Interviewer: What is the target?

Designer: It is a HIT family protein from Pseudomonadota, possibly a single domain of it.

Interviewer: And the site?

Designer: It spans helices, strands and loops. The structures and binding changes discussed here are all computed, with no laboratory measurement behind them.

Interviewer: The target sequence is MENATAFASHPDKACPFCSLPPSRVAAENSHARWIYDGYPVSAGHSLIIPKRHIGSFFEASDEERQAMLSLLDQAKAVIQQAHQPDAFNIGINDGAAAGQTVPHLHLHLIPRFLGDVADPRGGVRWVIPGKADYWTGR

The starting design, an 89-residue minibinder, is GKKTRIKKVKLGNKTVEAEIVFDGDKITATVKQAEKFTKMEVLIIAATMMLLDEDGKTTPQNGQLEDATQKKNKDGLWELTLTFKRNKQ

How do they meet?

Designer: The binder's first helix lays M40, L43 and I44 against target V78, M50 against target Y36, and L51 against target A43 and H83. Binder P60, N62 and Q64 reach the target's loop at P40 and its helix at S23. Each trial alters the template, meaning the best binder so far.

Interviewer: The first trial combines K10R, L51I and P60R. K10 grazes target Q81, L51 rests on A43 and H83, and loop residue P60 on P40 and S42. Is this likely to harm binding?

Designer: Yes, likely harmful. The variant has no reliable pose. Arginine may fit poorly where compact proline sat, but any of the substitutions could be responsible.

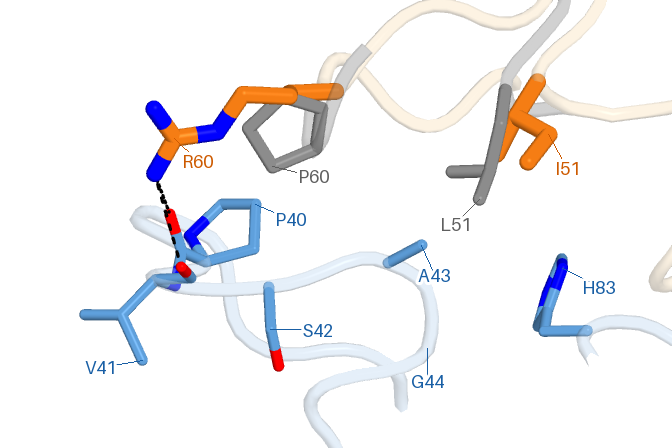
P60R and L51I near target P40, S42, A43 and H83, with old side chains gray, new ones orange and target residues blue. Each close-up shows one of several predicted models, with close polar atoms joined by dashes; only those that persist from model to model count as bonds in the text.

Interviewer: Next come L43W and Q61T. L43 sits against target V78, and Q61 brushes P40. Describe the change in predicted affinity.

Designer: Predicted affinity falls sharply, and the binder's placement becomes uncertain. Tryptophan may be too bulky here, though Q61T could contribute.

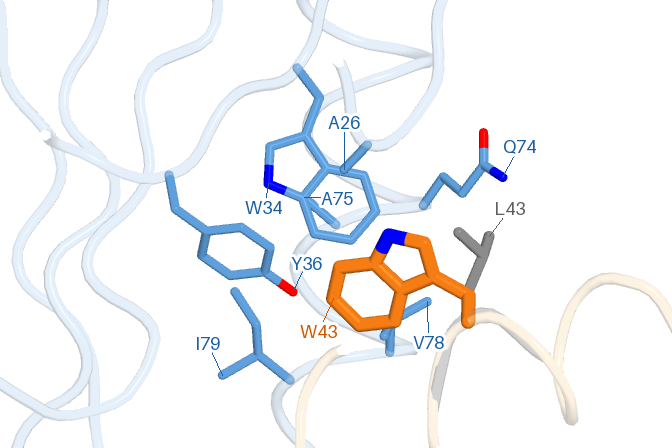
L43W, laid onto the earlier pose, near target A26, W34 and V78.

Interviewer: A47 lies lightly against target Y36, V78, A82 and H83, P60 meets P40 and S42, and Q89 has no steady partner. What do A47R, P60V and Q89K do to affinity?

Designer: They lower it greatly in the prediction, leaving no dependable pose. A long, charged arginine could crowd alanine's largely nonpolar surroundings, but it isn't tested alone.

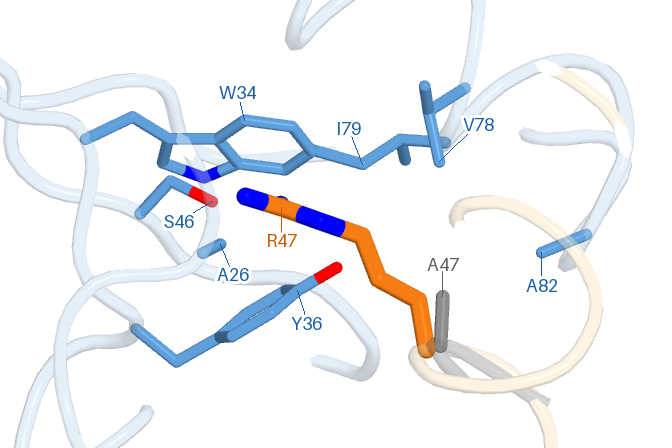
A47R, laid onto the earlier pose, near target Y36, V78 and A82.

Interviewer: Loop residue G12 skims target Q81, and L51 contacts A43 and H83. Are G12T and L51F likely to be harmful?

Designer: No, likely beneficial, and both enter the template. F51 adds target Y36, P40 and G44 to leucine's partners. T12 still only skims Q81, while binder L11 gains a backbone hydrogen bond to it. The ring's wider reach may help, though the credit can't be divided.

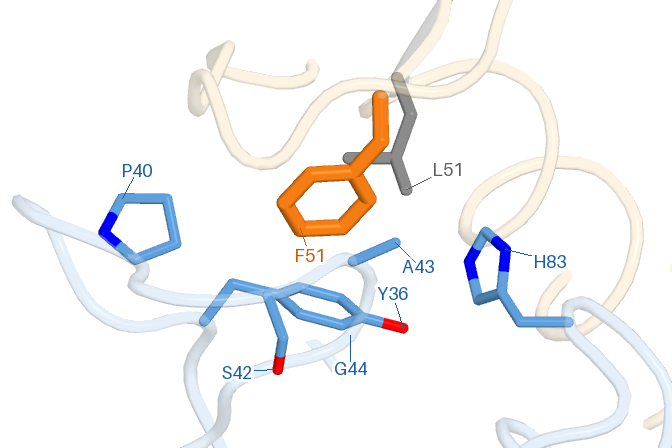
L51F beside target Y36, P40, A43, G44 and H83.

Interviewer: In this template L43 touches target W34 and V78. How does predicted affinity change with L43T?

Designer: It falls steeply, with no trustworthy pose. Threonine is shorter, more polar and less suited to a helix, so it probably serves this hydrophobic patch poorly.

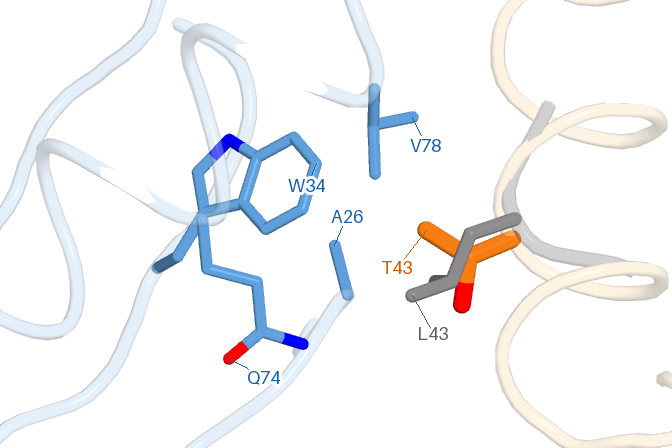
L43T beside target A26, W34 and V78.

Interviewer: F51 covers target Y36, P40, A43, G44 and H83. What does F51E do to affinity?

Designer: Lowers it, as modelled. Glutamate keeps A43 and hydrogen-bonds to H83 but gives up the rest. Nearby contacts shift, and binder N62 loses its bond to the backbone of target D37. Partly burying a charge may cost more than the new bond returns.

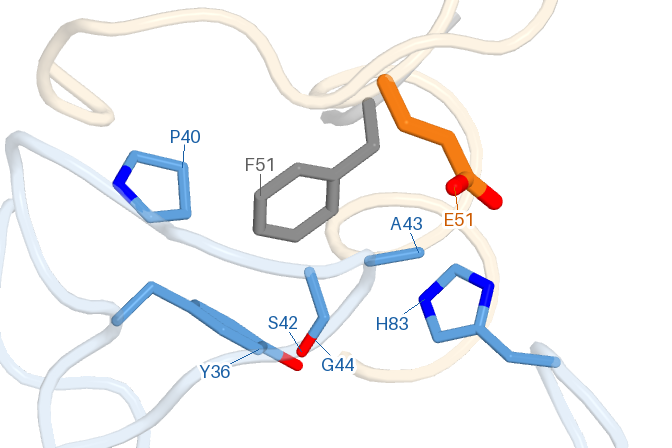
F51E beside target Y36, A43 and H83.

Interviewer: Take F51Y, at that same spot, with K88S, which has no steady target contact. Is the pair likely to be harmful?

Designer: No, likely neutral, so the template stays. Tyrosine keeps the ring's partners except H83, S88 remains uninvolved, and binder N62 switches its hydrogen bond from target D37 to G38. The added hydroxyl seems tolerated.

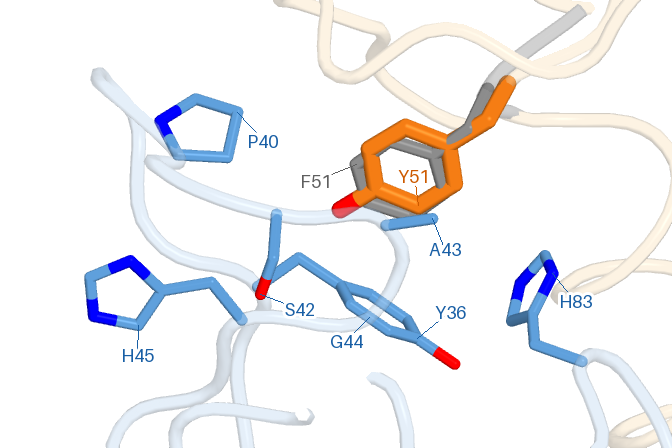
F51Y beside target Y36, P40, A43 and G44.

Interviewer: Now L43K, A47M and L65P. L43 meets target W34 and V78, A47 has a backbone hydrogen bond with H83, and L65 grazes S23. Describe the predicted change.

Designer: Affinity is predicted to plunge, and no clear pose emerges. Each is suspect: lysine brings charge to a hydrophobic patch, methionine needs more room than alanine, and proline can disrupt the strand holding position 65.

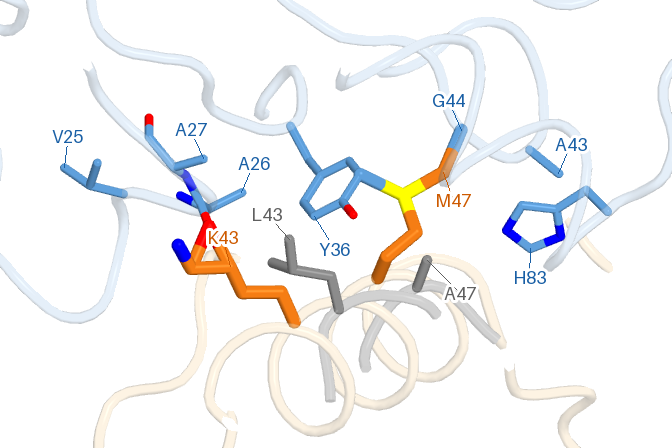
L43K and A47M near target A26, Y36 and H83.

Interviewer: What does L43I alone do, at that contact with target W34 and V78?

Designer: It lowers predicted affinity. Isoleucine keeps both partners, but binder M40 loses target V78 and binder I44 loses A82. It is as large and about as hydrophobic as leucine, so branching close to the backbone probably changes how the helix seats.

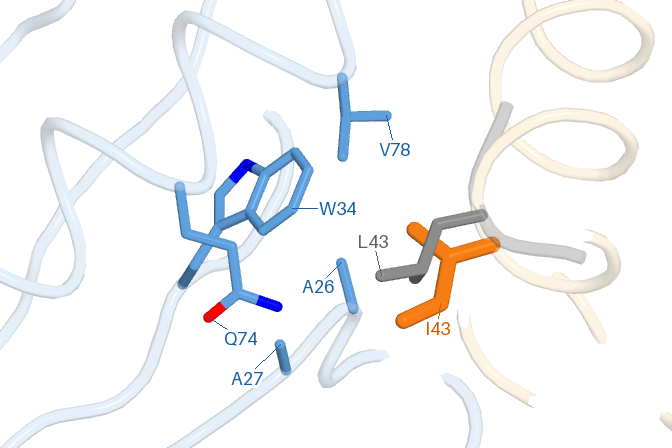
L43I beside target W34 and V78.

Interviewer: L43 and A47 have those same partners, and loop residue T58 brushes target A43 and H83. Are L43F, A47V and T58I likely to hurt?

Designer: Yes, probably severely, and the pose is unresolved. Enlarging side chains on neighboring helical turns may hold the helix off the target, although the effects can't be separated.

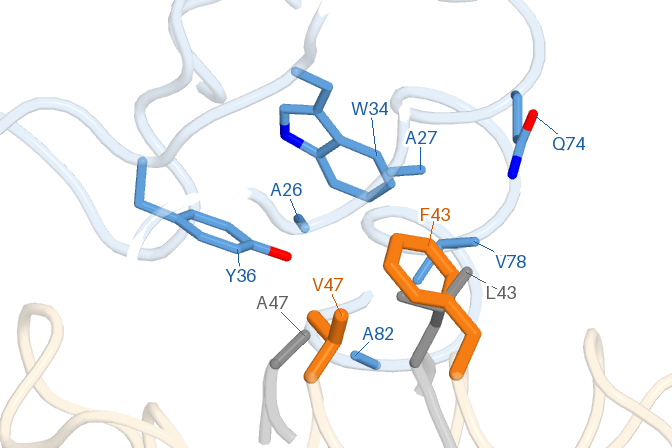
L43F and A47V near target W34, Y36, V78 and A82.

Interviewer: G63, in a binder loop, makes no steady target contact. Describe the change in predicted affinity from G63A.

Designer: Predicted affinity rises, and A63 joins the template. It has no steady partner either, so contacts don't explain the gain. Alanine might restrict the loop's flexibility beside N62 and Q64.

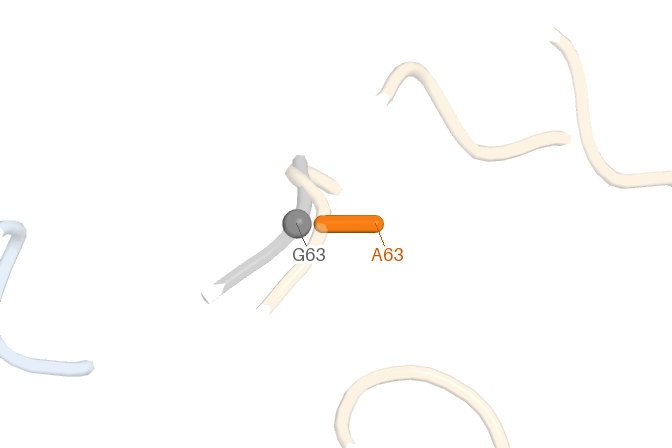
G63A, with no target residue close enough to be drawn.

Interviewer: T12 skims target Q81, L43 now meets A26, W34 and V78, and L65 has a backbone hydrogen bond with S23. What do T12Q, L43Y and L65H do?

Designer: They lower predicted affinity greatly. Q12 and H65 preserve the old contacts, whereas Y43 keeps V78 but trades A26 and W34 for A27. That suggests a poorly fitting ring, without proving it.

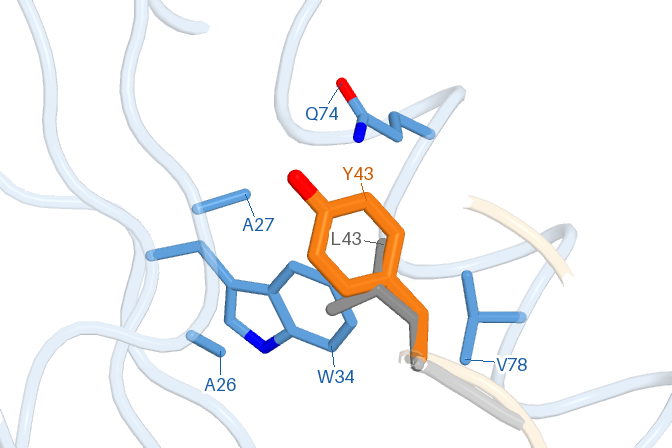
L43Y beside target A26, A27, W34 and V78.

Interviewer: Consider T48V, F51S and P60A. T48 brushes target A82 and H83, F51 spreads over Y36, P40, A43, G44 and H83, and P60 rests on V41 and S42. Likely harmful?

Designer: No, likely beneficial, and all are carried forward. V48 settles onto A82, S51 only grazes A43, G44 and H83, and A60 keeps S42. Binder N62 gains target Y36, while L65 loses its bond to S23. Replacing threonine's hydroxyl with a methyl may suit A82. No substitution is isolated, but the ring at 51 is evidently dispensable here.

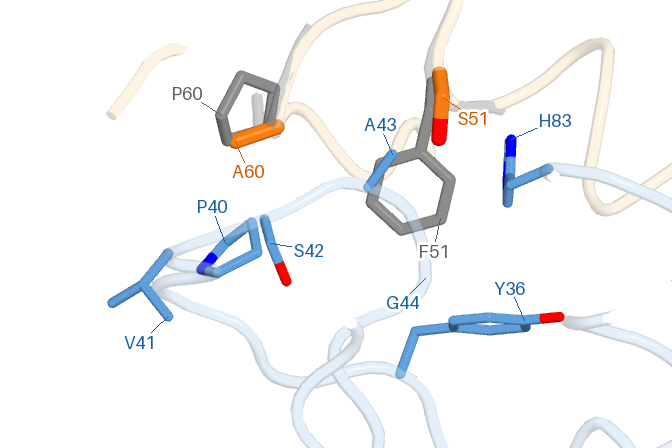
F51S and P60A near target P40, S42, A43 and H83.

Interviewer: Strand residue K10 has a backbone hydrogen bond with target Q81, and L43 leans on V78. How does predicted affinity respond to K10Q with L43V?

Designer: It drops a long way. Q10 keeps the bond and V43 touches W34 and V78, but binder I44 loses target A82, and N62 loses Y36 and D37. Valine branches like isoleucine and may similarly shift the helix.

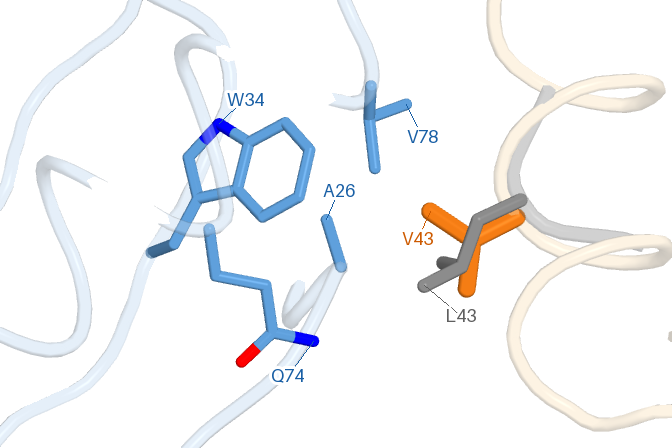
L43V beside target W34 and V78.

Interviewer: N62 contacts target Y36 and P40 and hydrogen-bonds to the D37 backbone, while Q89 has no steady partner. What do N62Y and Q89L do?

Designer: They raise predicted affinity and become part of the template. Y62 hydrogen-bonds to the backbones of Y36 and D37 and lies against both, plus P40. Binder Q64 gains a bond to the S23 backbone. Since L89 stays uninvolved, tyrosine's combination of ring and hydroxyl is the likelier cause.

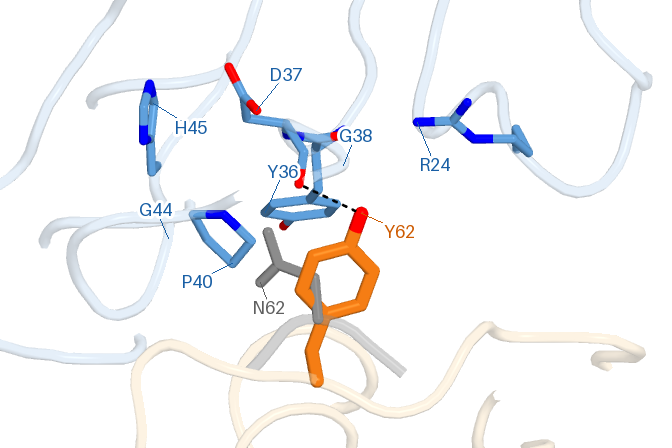
N62Y beside target Y36, D37 and P40.

Interviewer: M40 rests on target V78, and L43 on A26, W34 and V78. Are M40S and L43V likely to be harmful?

Designer: Yes, likely very harmful. S40 has no steady contact and V43 retains only V78. Binder I44 loses V78, and Y62 loses D37. Shortening both side chains probably strips hydrophobic cover from V78.

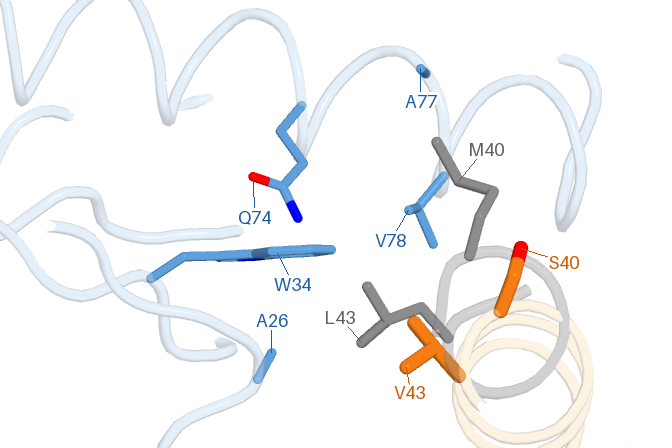
L43V and M40S near target A26, W34 and V78.

Interviewer: V48 touches target A82, and Y62 engages Y36, D37 and P40. Describe the predicted effect of V48I with Y62R.

Designer: Predicted affinity falls. I48 keeps A82, but R62 abandons tyrosine's partners for Y39. Binder I44 loses target V78, and the bond with S23 passes from Q64 to L65. Flexible arginine probably cannot reproduce the ring's fit.

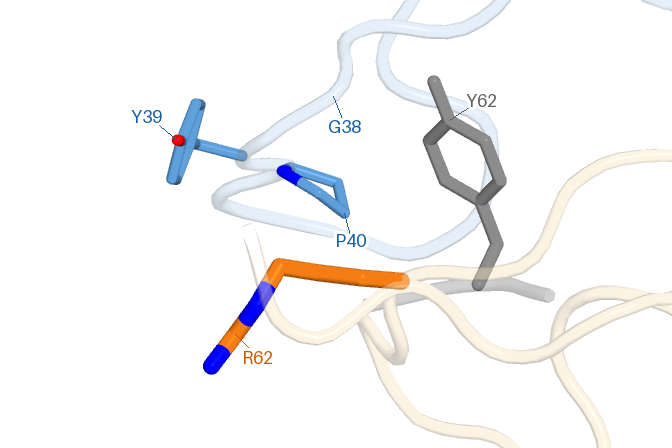
Y62R near target G38, Y39 and P40, with the old binder laid onto the new pose.

Interviewer: M50 lies on target Y36, and S51 grazes A43 and H83. What do M50R and S51F do to affinity?

Designer: They lower it substantially in the prediction. R50 still meets Y36, and F51 covers Y36, A43, G44 and H83, but binder A60 loses target V41 and Q64 its bond to the S23 backbone. Phenylalanine suited an earlier template, so the new charge is suspect, though the ring might now compete with Y62 for room.

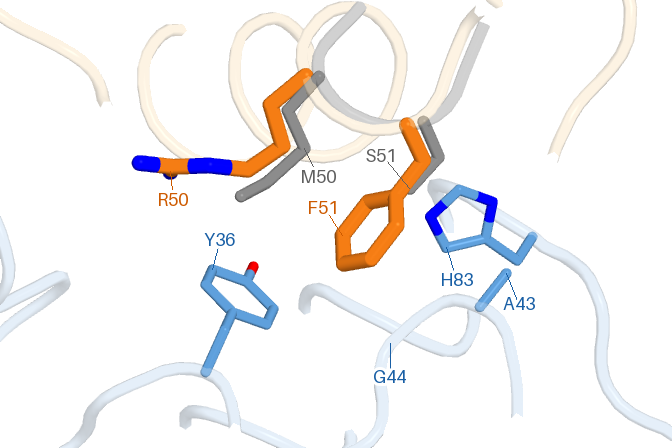
S51F and M50R near target Y36, A43 and H83.

Interviewer: Y62 holds target Y36, D37 and P40, and L65 brushes S23. Are Y62K and L65R likely to harm binding?

Designer: Yes, likely harmful. K62 moves to G38 and Y39, losing tyrosine's hydrogen bonds. R65 gains a backbone bond with S23, and binder Q64 bonds to target R24 instead of S23. As with arginine, those gains apparently don't replace the tyrosine.

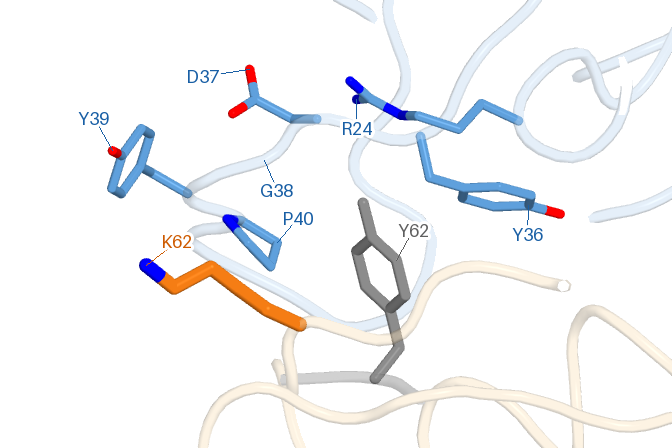
Y62K beside target Y36, D37, G38 and Y39.

Interviewer: Which design is best overall?

Designer: The template carrying G12T, T48V, L51S, P60A, N62Y, G63A and Q89L. It is predicted to bind far better than the start, with a confidently modelled interface. Its sequence is GKKTRIKKVKLTNKTVEAEIVFDGDKITATVKQAEKFTKMEVLIIAAVMMSLDEDGKTTAQYAQLEDATQKKNKDGLWELTLTFKRNKL

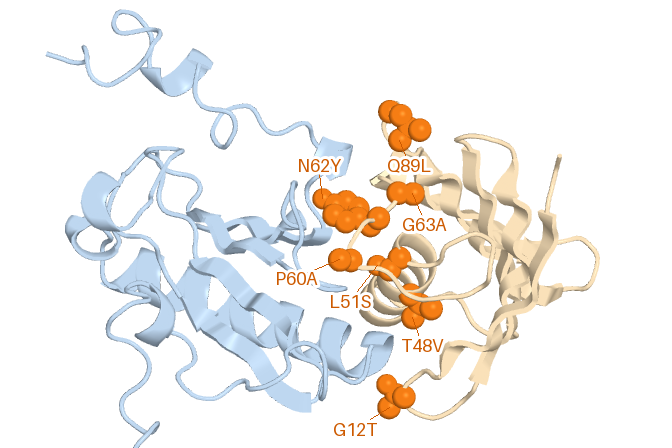
The final complex, target pale blue and binder pale orange, with side chains that differ from the start as orange spheres.

Interviewer: What does this target want from a binder?

Designer: The predictions favor a hydrophobic helix face, with binder M40, L43, I44 and V48 covering target V78, A82 and their neighbors, and M50 on target Y36. Leucine at 43 is the clearest preference, since every variant replacing it fares worse, including the single substitutions. Small alanine at 47 looks safest, though its replacements always come with other changes. Position 51 accepts a ring or serine, depending on the template.

Beyond the helix, they favor tyrosine at 62 against the target's Y36 to P40 stretch, with alanine at 60 and 63. Hydrogen bonds from binder K10 to target Q81, A47 to H83 and Q64 to S23 complete the interface. They disfavor rings or branching near the backbone at 43, glutamate at 51 and, less certainly, long positive side chains at 47, 50, 60 and 62.